Q: What chemical problem does this site pose? The target is a RES domain-containing protein from Pseudomonadota, and its partner is a 69-residue minibinder.

Target sequence: MWRIATDAREYEADDLSGKGAEQTGGRWNRPGRPLVYAASTASLACLETVVHLNAGELPLNRFLVRIEVPAAVWQSRRLFAPADLPVGWSAIPEGKVSLDIGDAWLRTASSALLVVPSVIVPEECNVLINPLHADAAQIRAVKERPWTYDLRLA

Starting binder: DRPLSSLMSYPLPARDVAIILRLLAEHPGDPERFLVAMYKNRGFSERMRRLLRQFDFPRIARNAGISLN

Co-folded model of the target and the binder:
């Protein structure tokens, strides 16, 4: 699975501690909950990044990160299809429904991986990693190559 | 990392999603070809085209060895 991430001051792009999302929150985690967001394919990771580009939140020094998951860890994943999720999981901006689902999964630590629909393209999946789950230690991240979006200045 | 930014105040139209799904299936491991294919597609809504105009696609295509024609 794939992630586009940056080398930040405290965390490299291949960091799997989830401290970036711990600080900001996301659709599936409130601030204070460490979580790693990844996509099933490199192009989906790209799409997820692109749709957030109007923010100065896209830092320099971006990388395409490949995330390697052992077969046993993958087999133990929790999966939600769109039909499994309550209305409101896809709210914009994110709301209580998706946040509570992510919070319950992180708290119970029932799996290292949670597979969820992309809000952008619900037929495709994002993959969330609980960095505090015991099996997360078996997951590896590799900076595959530099990744640069050449933005136009507004 | 928020999955949606202020540029996307509401879900994409069904026609944009259908195009994206096709392009994701055609270029799942090649994000540069995926992006260039999105840029070249004439069926996108104006909202999607506005998002795509934020990129320097001539430079992206040139750096990846991809033709824009």
């Amino acid at each position: 699975m794939w992630r586009i991430a940056t080398d930040a001051r405290e965390y490299e792009a291949d960091d799997l501690s989830g401290k970036g999302a711990e600080q900001t929150g996301g659709r599936w985690n409130r601030p204070g909950r460490p979580l790693v967001y990844a996509a099933s394919t490199a192009s989906l990771a790209c799409l997820e990044t692109v749709v957030h580009l109007n923010a100065g939140e896209l830092p320099l020094n971006r990388f395409l990160v490949r995330i390697e998951v052992p077969a046993a860890v993958w087999q133990s994943r929790r999966l939600f299809a769109p039909a499994d999720l309550p209305v409101g999981w896809s709210a914009i901006p994110e709301g209580k429904v998706s946040l509570d689902i992510g919070d319950a999964w992180l708290r119970t630590a029932s799996s290292a991986l949670l597979v969820v629909p992309s809000v952008i393209v619900p037929e495709e999946c994002n993959v969330l990693i609980n960095p505090l789950h015991a099996d997360a230690a078996q997951i590896r991240a590799v900076k595959e190559r530099p990744w640069t979006y050449d933005l136009r200045l507004a | 990392d928020r999955p949606l930014s202020s540029l996307m105040s509401y879900p994409l139209p069904a026609r944009d999603v259908a195009i994206i799904l096709r392009l994701l299936a055609e270029h799942p491991g090649d994000p540069e070809r995926f992006l260039v294919a999105m840029y070249k597609n004439r069926g996108f809504s104006e909202r999607m085209r506005r998002l795509l105009r934020q990129f320097d696609f001539p430079r992206i295509a040139r750096n990846a060895g991809i033709s824009l024609n």

A: A binder must cover nonpolar target residues such as L47, V50, V51 and V121 while accommodating charged ones, including E124, R145 and D150. Burying hydrocarbon is favorable, but taking water from a polar group is costly unless a new partner replaces it. All structures and outcomes here are computed predictions, assessed at the interface, rather than measurements. Each mutant is compared with the template, the best design so far.

Q: What does E32P do in the binder's second helix?

A: The predicted effect is strongly negative. E32 forms a salt bridge with target R145, whereas the mutant has no reliable placement on the target. Proline removes the charge and lacks the backbone NH used in helical hydrogen bonding, so either loss could matter.

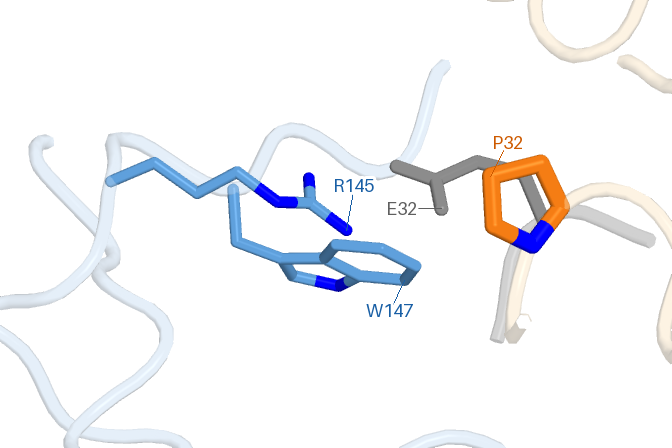
E32P is overlaid on the template's pose near R145 and W147, with the old side chain gray, the new one orange and target residues blue. Dashes in these pictures mark polar contacts in a single prediction; a bond that most other predictions lack is treated as absent in the text.

Q: How about D1N, E32R, F34I and R53K together?

A: Predicted affinity falls steeply. In the template, E32 pairs with target R145 and F34 rests against target S43 and L47, while D1 and R53 only graze the surface. The mutant's contacts are uncertain. Arginine facing R145 could be repelled, and isoleucine may cover less than the ring does, but no swap is isolated.

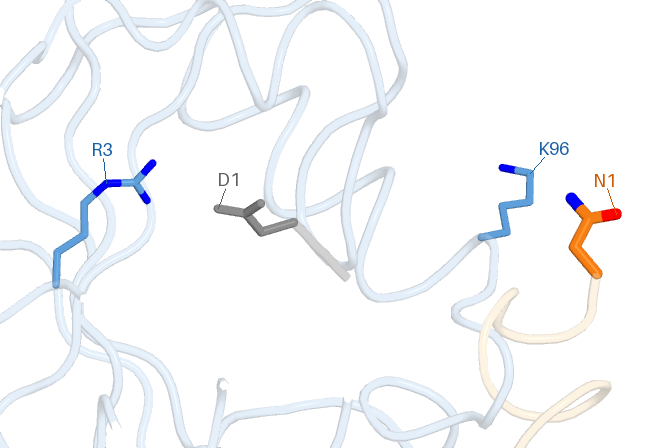
D1N is overlaid on the template's pose, with target R3 and K96.

Q: And S5Q, L35R, R53T and R59A?

A: This is a poorer predicted binder, with no dependable pose. L35R puts a charge where leucine meets target C46, and R59A removes the group in helix 4 that pairs with target D150. Either seems likelier to matter than the swaps at S5 and R53, whose contacts are faint.

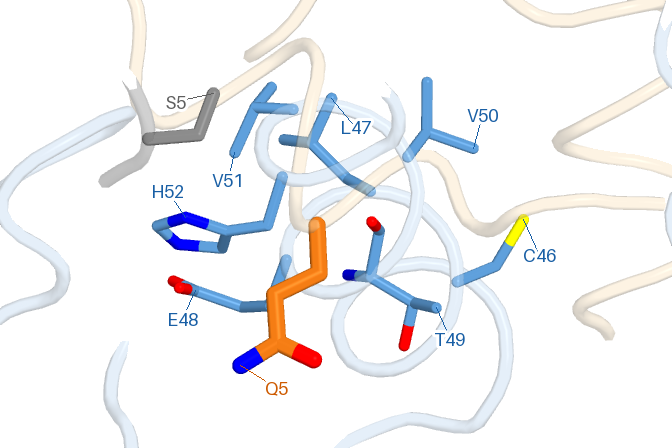
S5Q is superimposed on the template's pose beside target residues C46 through H52.

Q: What happens with Q54H alone?

A: The predicted effect is large and negative. Binder Q54, in helix 3, shares a backbone-to-backbone hydrogen bond with target R152, and the mutant cannot be placed with confidence. Histidine has the same backbone atoms, so this contact does not explain the result.

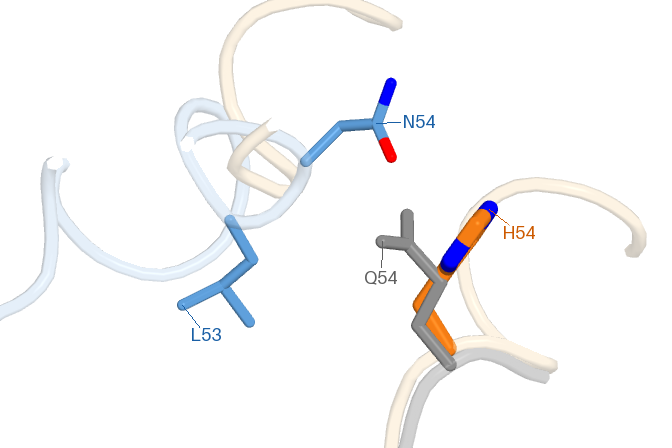
Q54H is laid onto the template's pose near target L53 and N54.

Q: What about L4T, P28Y, P31F and L35Y?

A: They make a much poorer predicted binder, with an unresolved binding mode. The template's P28 loop hydrogen-bonds to the backbone of target A42 and S43. Binder P31 nestles against target A42, C46 and W147, L35 also meets C46, and L4 makes only light contact. Three aromatic rings may crowd this close fit, and losing the prolines may loosen the backbone.

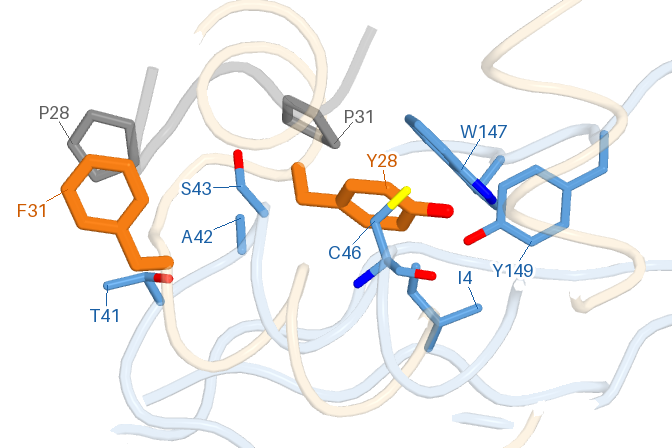
P28Y and P31F are overlaid on the template's pose, with target residues including A42, S43, C46 and W147.

Q: What does D1Q do at the binder's N-terminus?

A: Predicted affinity rises, and this mutant becomes the template. D1 just brushes target T24, and Q1 has no consistent partner, so direct contacts leave the gain unexplained. Removing a negative charge might help. D1N also removes it, but its companion swaps could mask any benefit.

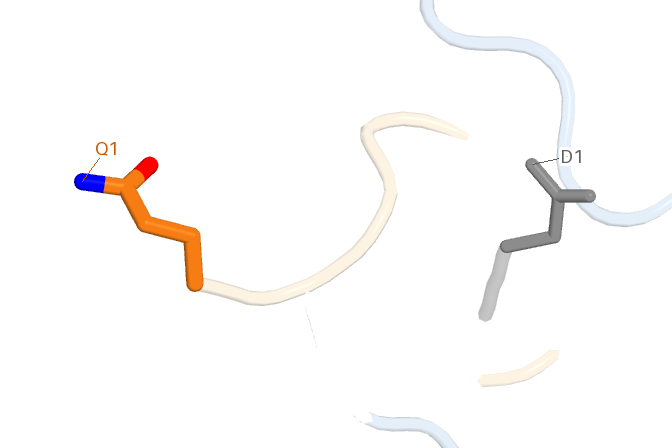
D1Q is shown with the old binder laid onto the new pose and no target residue close enough to draw.

Q: Suppose that template takes P3H, L4H, R59E and I60Y.

A: Predicted affinity drops sharply, and no trustworthy pose emerges. Binder P3, L4 and I60 touch the target only lightly, but R59 forms a salt bridge with target D150. Glutamate would set acid against acid there, a plausible cause that cannot be separated from the other swaps.

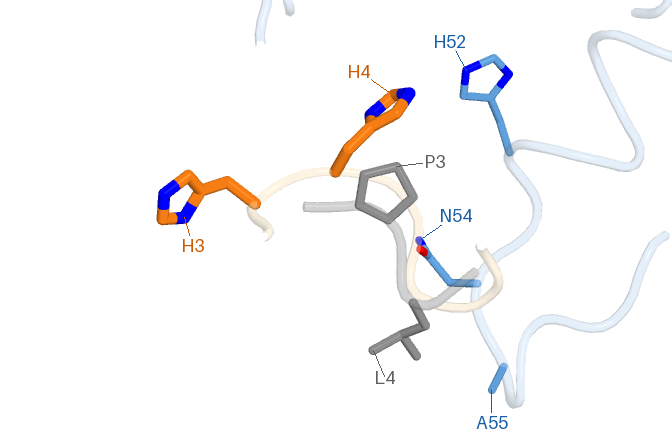
P3H and L4H are superimposed on the template's pose near target H52, N54 and A55.

Q: How does L12S fare?

A: It is a far poorer predicted binder. L12, in the loop before helix 1, only skims target I120, too slight a contact to explain why the mutant lacks a clear pose. Leucine may support the binder's own structure in a way that small, polar serine cannot.

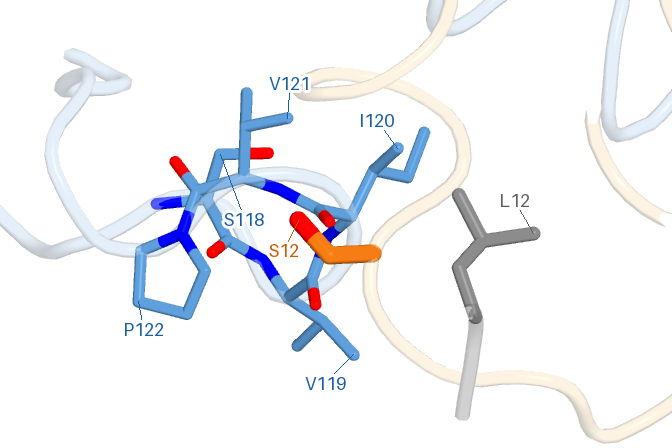
L12S is overlaid on the template's pose beside target residues S118 through P122.

Q: And L51I, in helix 3?

A: The predicted effect is negative. Binder L51 lies against target V51, while isoleucine keeps no persistent contact. The two are equally large, but isoleucine branches closer to the backbone, so its shape may reach this nonpolar patch less well.

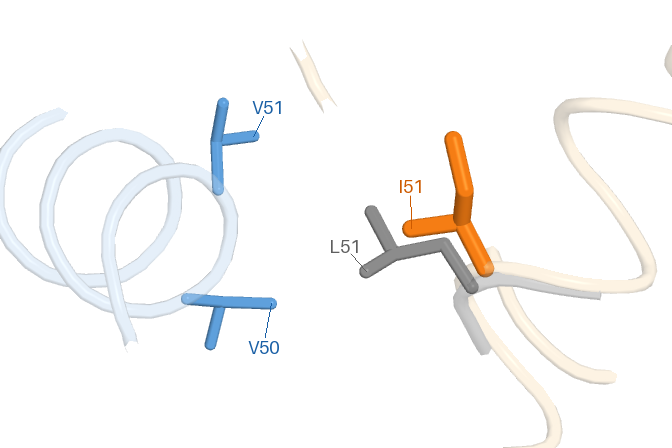
L51I is shown with target V50 and V51.

Q: What does L35Y do by itself?

A: Predicted affinity falls a long way. In this template, L35 on helix 2 leans on target W147; where tyrosine would sit is uncertain. Its bulk and hydroxyl may suit this nonpolar spot badly, a reading consistent with the combined mutants carrying L35R or L35Y.

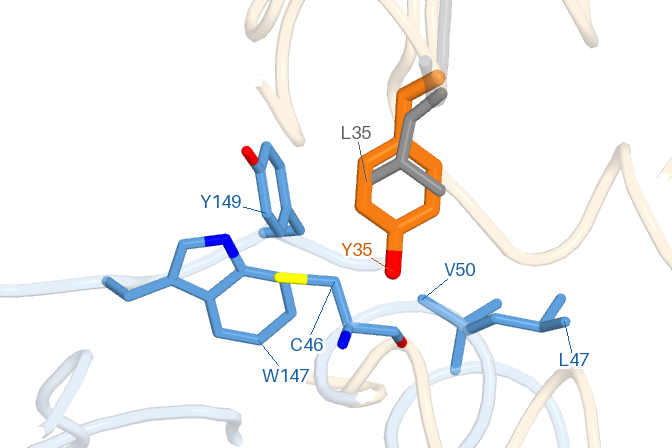
L35Y is laid onto the template's pose among target C46, L47, V50, W147 and Y149.

Q: What about H27N, in the loop after helix 1?

A: The predicted effect is strongly negative. H27 hydrogen-bonds through its backbone to target S43, and the mutant has no well-defined pose. Asparagine could in principle make the same bond, so the contact offers no explanation, though the side chain might influence the loop's shape.

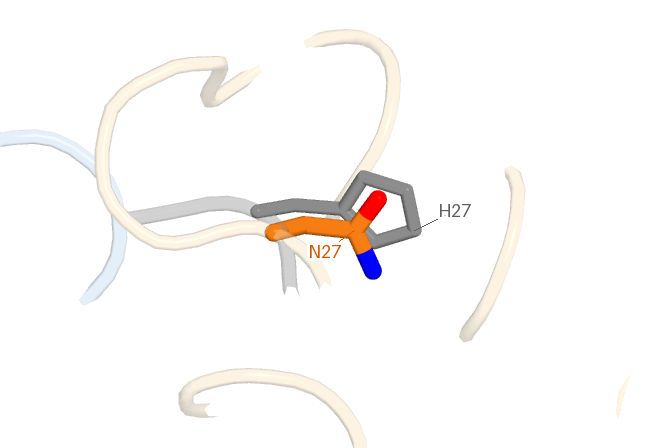
H27N is shown with no target residue near enough to draw.

Q: And S5W?

A: This mutant is a much poorer predicted binder. In the template's opening loop, S5 hydrogen-bonds to the backbone of target V51. The new contacts cannot be assigned, but tryptophan lacks serine's hydroxyl and may be too large for such a close approach.

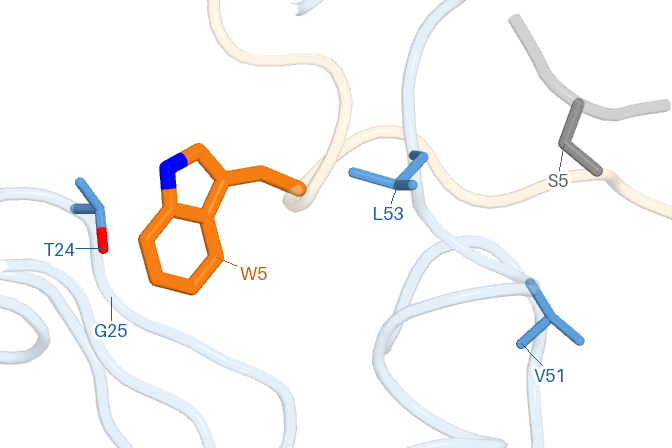
S5W is overlaid on the template's pose with target T24, G25, V51 and L53.

Q: What comes of combining M8V, H27T, P31I and Y39W?

A: Predicted affinity falls heavily, leaving the pose in doubt. In the template, M8 covers target V51 and I120, H27 bonds to target S43, P31 fits against target A42 and C46, and Y39 has no regular partner. Valine's shorter reach or a distorted entry into helix 2 could contribute, but the effects are entangled.

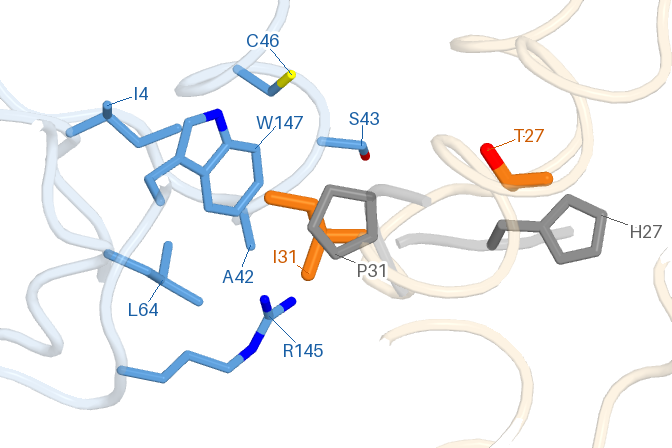
P31I and H27T are shown with target residues including A42, S43, C46 and W147.

Q: F55Y adds a hydroxyl. What is its effect?

A: The predicted effect is negative, and large. Binder F55, between helices 3 and 4, sits among target V50, L53, Y149 and L151. The tyrosine mutant finds no convincing placement, perhaps because this largely nonpolar pocket offers a hydroxyl neither room nor a suitable partner.

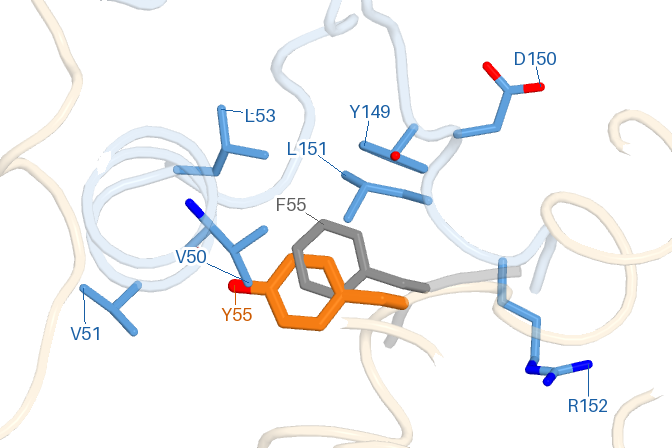
F55Y is superimposed on the template's pose, with target residues including V50, L53, Y149 and L151.

Q: How does E32Y compare with the template?

A: It is a far poorer predicted binder, with no reliable contacts to read. Tyrosine cannot reproduce the salt bridge to target R145. Proline, arginine and tyrosine at binder position 32 all remove the negative charge, which suggests a shared reason for those mutants' losses.

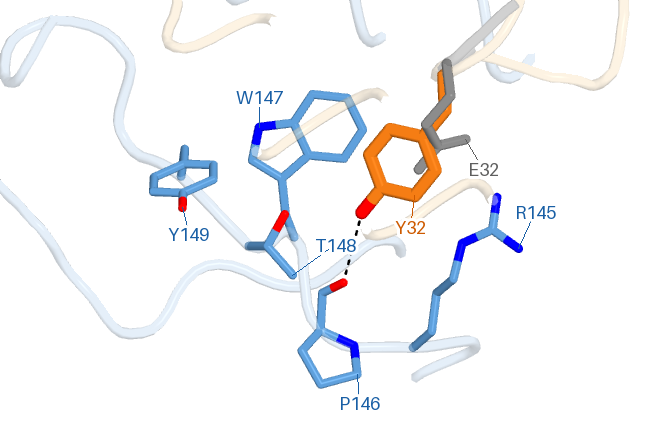
E32Y is shown beside target residues R145 through Y149.

Q: What about A25R, in helix 1?

A: The predicted effect is positive, and the swap joins D1Q in the template. Alanine has no lasting target contact, whereas arginine reaches target E124 and forms a salt bridge, the likely source of the gain. Neighboring binder L24 also trades its contact with E124 for one with target V121, a better chemical match for leucine.

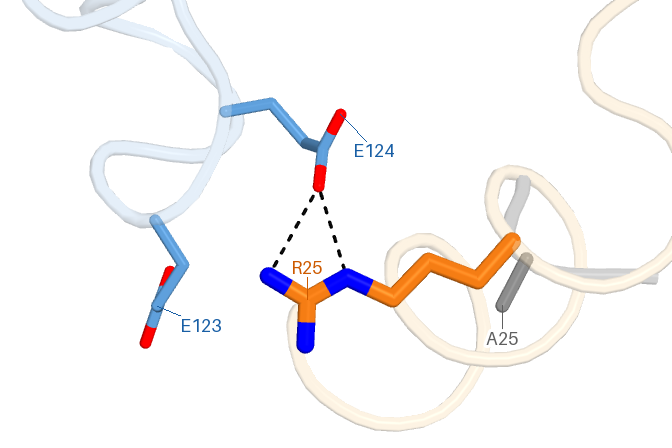
A25R is shown with target E123 and E124.

Q: And Y10E, G29D, L51F and S67D together?

A: This is a better predicted binder, and all four swaps carry forward. Binder L51 only grazes target V50 in the template, while F51 presses against both V50 and V51. D29 keeps glycine's faint contacts with target A42 and S43 and also brushes W2 and T41. Position 10 still just skims target I92, and position 67 still has no steady partner.

Elsewhere, binder R2 gains a backbone hydrogen bond with target A55, and binder L4 settles against target L53 and L151. Fuller nonpolar coverage is a reasonable explanation, but no single swap can take the credit.

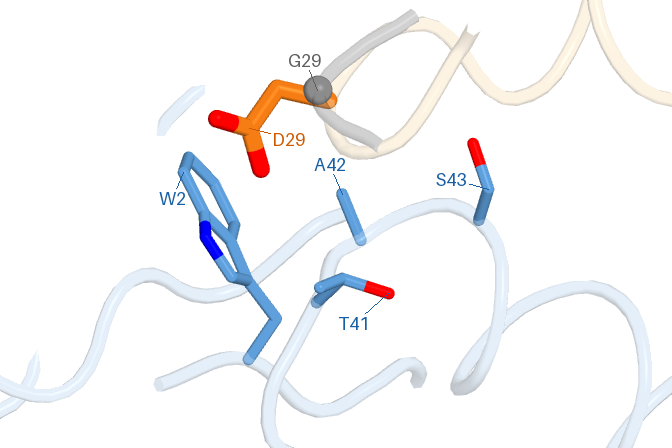
G29D is shown with target W2, T41, A42 and S43.

Q: Which design is best overall?

A: The one carrying D1Q, Y10E, A25R, G29D, L51F and S67D. It is a far better predicted binder than the start, and its interface is modelled with confidence.

Its sequence is: QRPLSSLMSEPLPARDVAIILRLLREHPDDPERFLVAMYKNRGFSERMRRFLRQFDFPRIARNAGIDLN

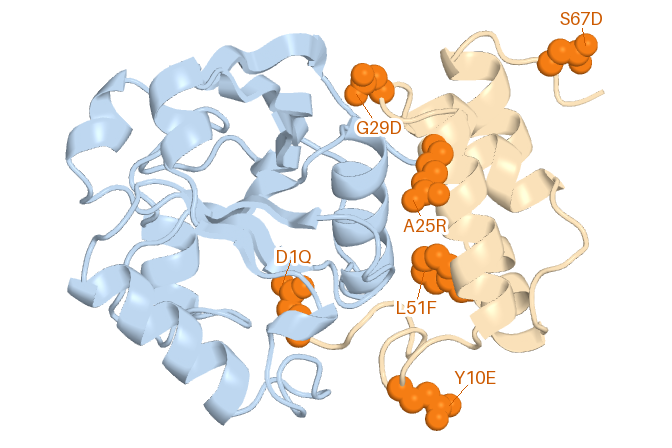
The whole final complex shows the target in pale blue, the binder in pale orange and side chains that differ from the start as orange spheres.

Q: What does this target want from a binder?

A: The predictions favor closely fitted nonpolar side chains: F55 in the pocket of target V50, L53, Y149 and L151, L35 near target C46, and possibly phenylalanine at binder position 51 over target V50 and V51. In the final model, binder F34 and M38 also cover target L47, and I20, L21 and L24 surround target V121, though none of these is varied alone.

Around that core they favor complementary charges, with binder R25 facing target E124, E32 facing R145 and, on less direct evidence, R59 facing D150. They also favor glutamine over aspartate at binder position 1, a small S5, and keeping H27, P28 and Q54, whose backbones hydrogen-bond to the target.

The predictions argue against removing the acid at binder position 32, putting tyrosine at 35 or 55, or placing tryptophan at 5. They also warn against assuming that a mild swap such as L51I, or a swap at a lightly contacting residue such as L12, comes free.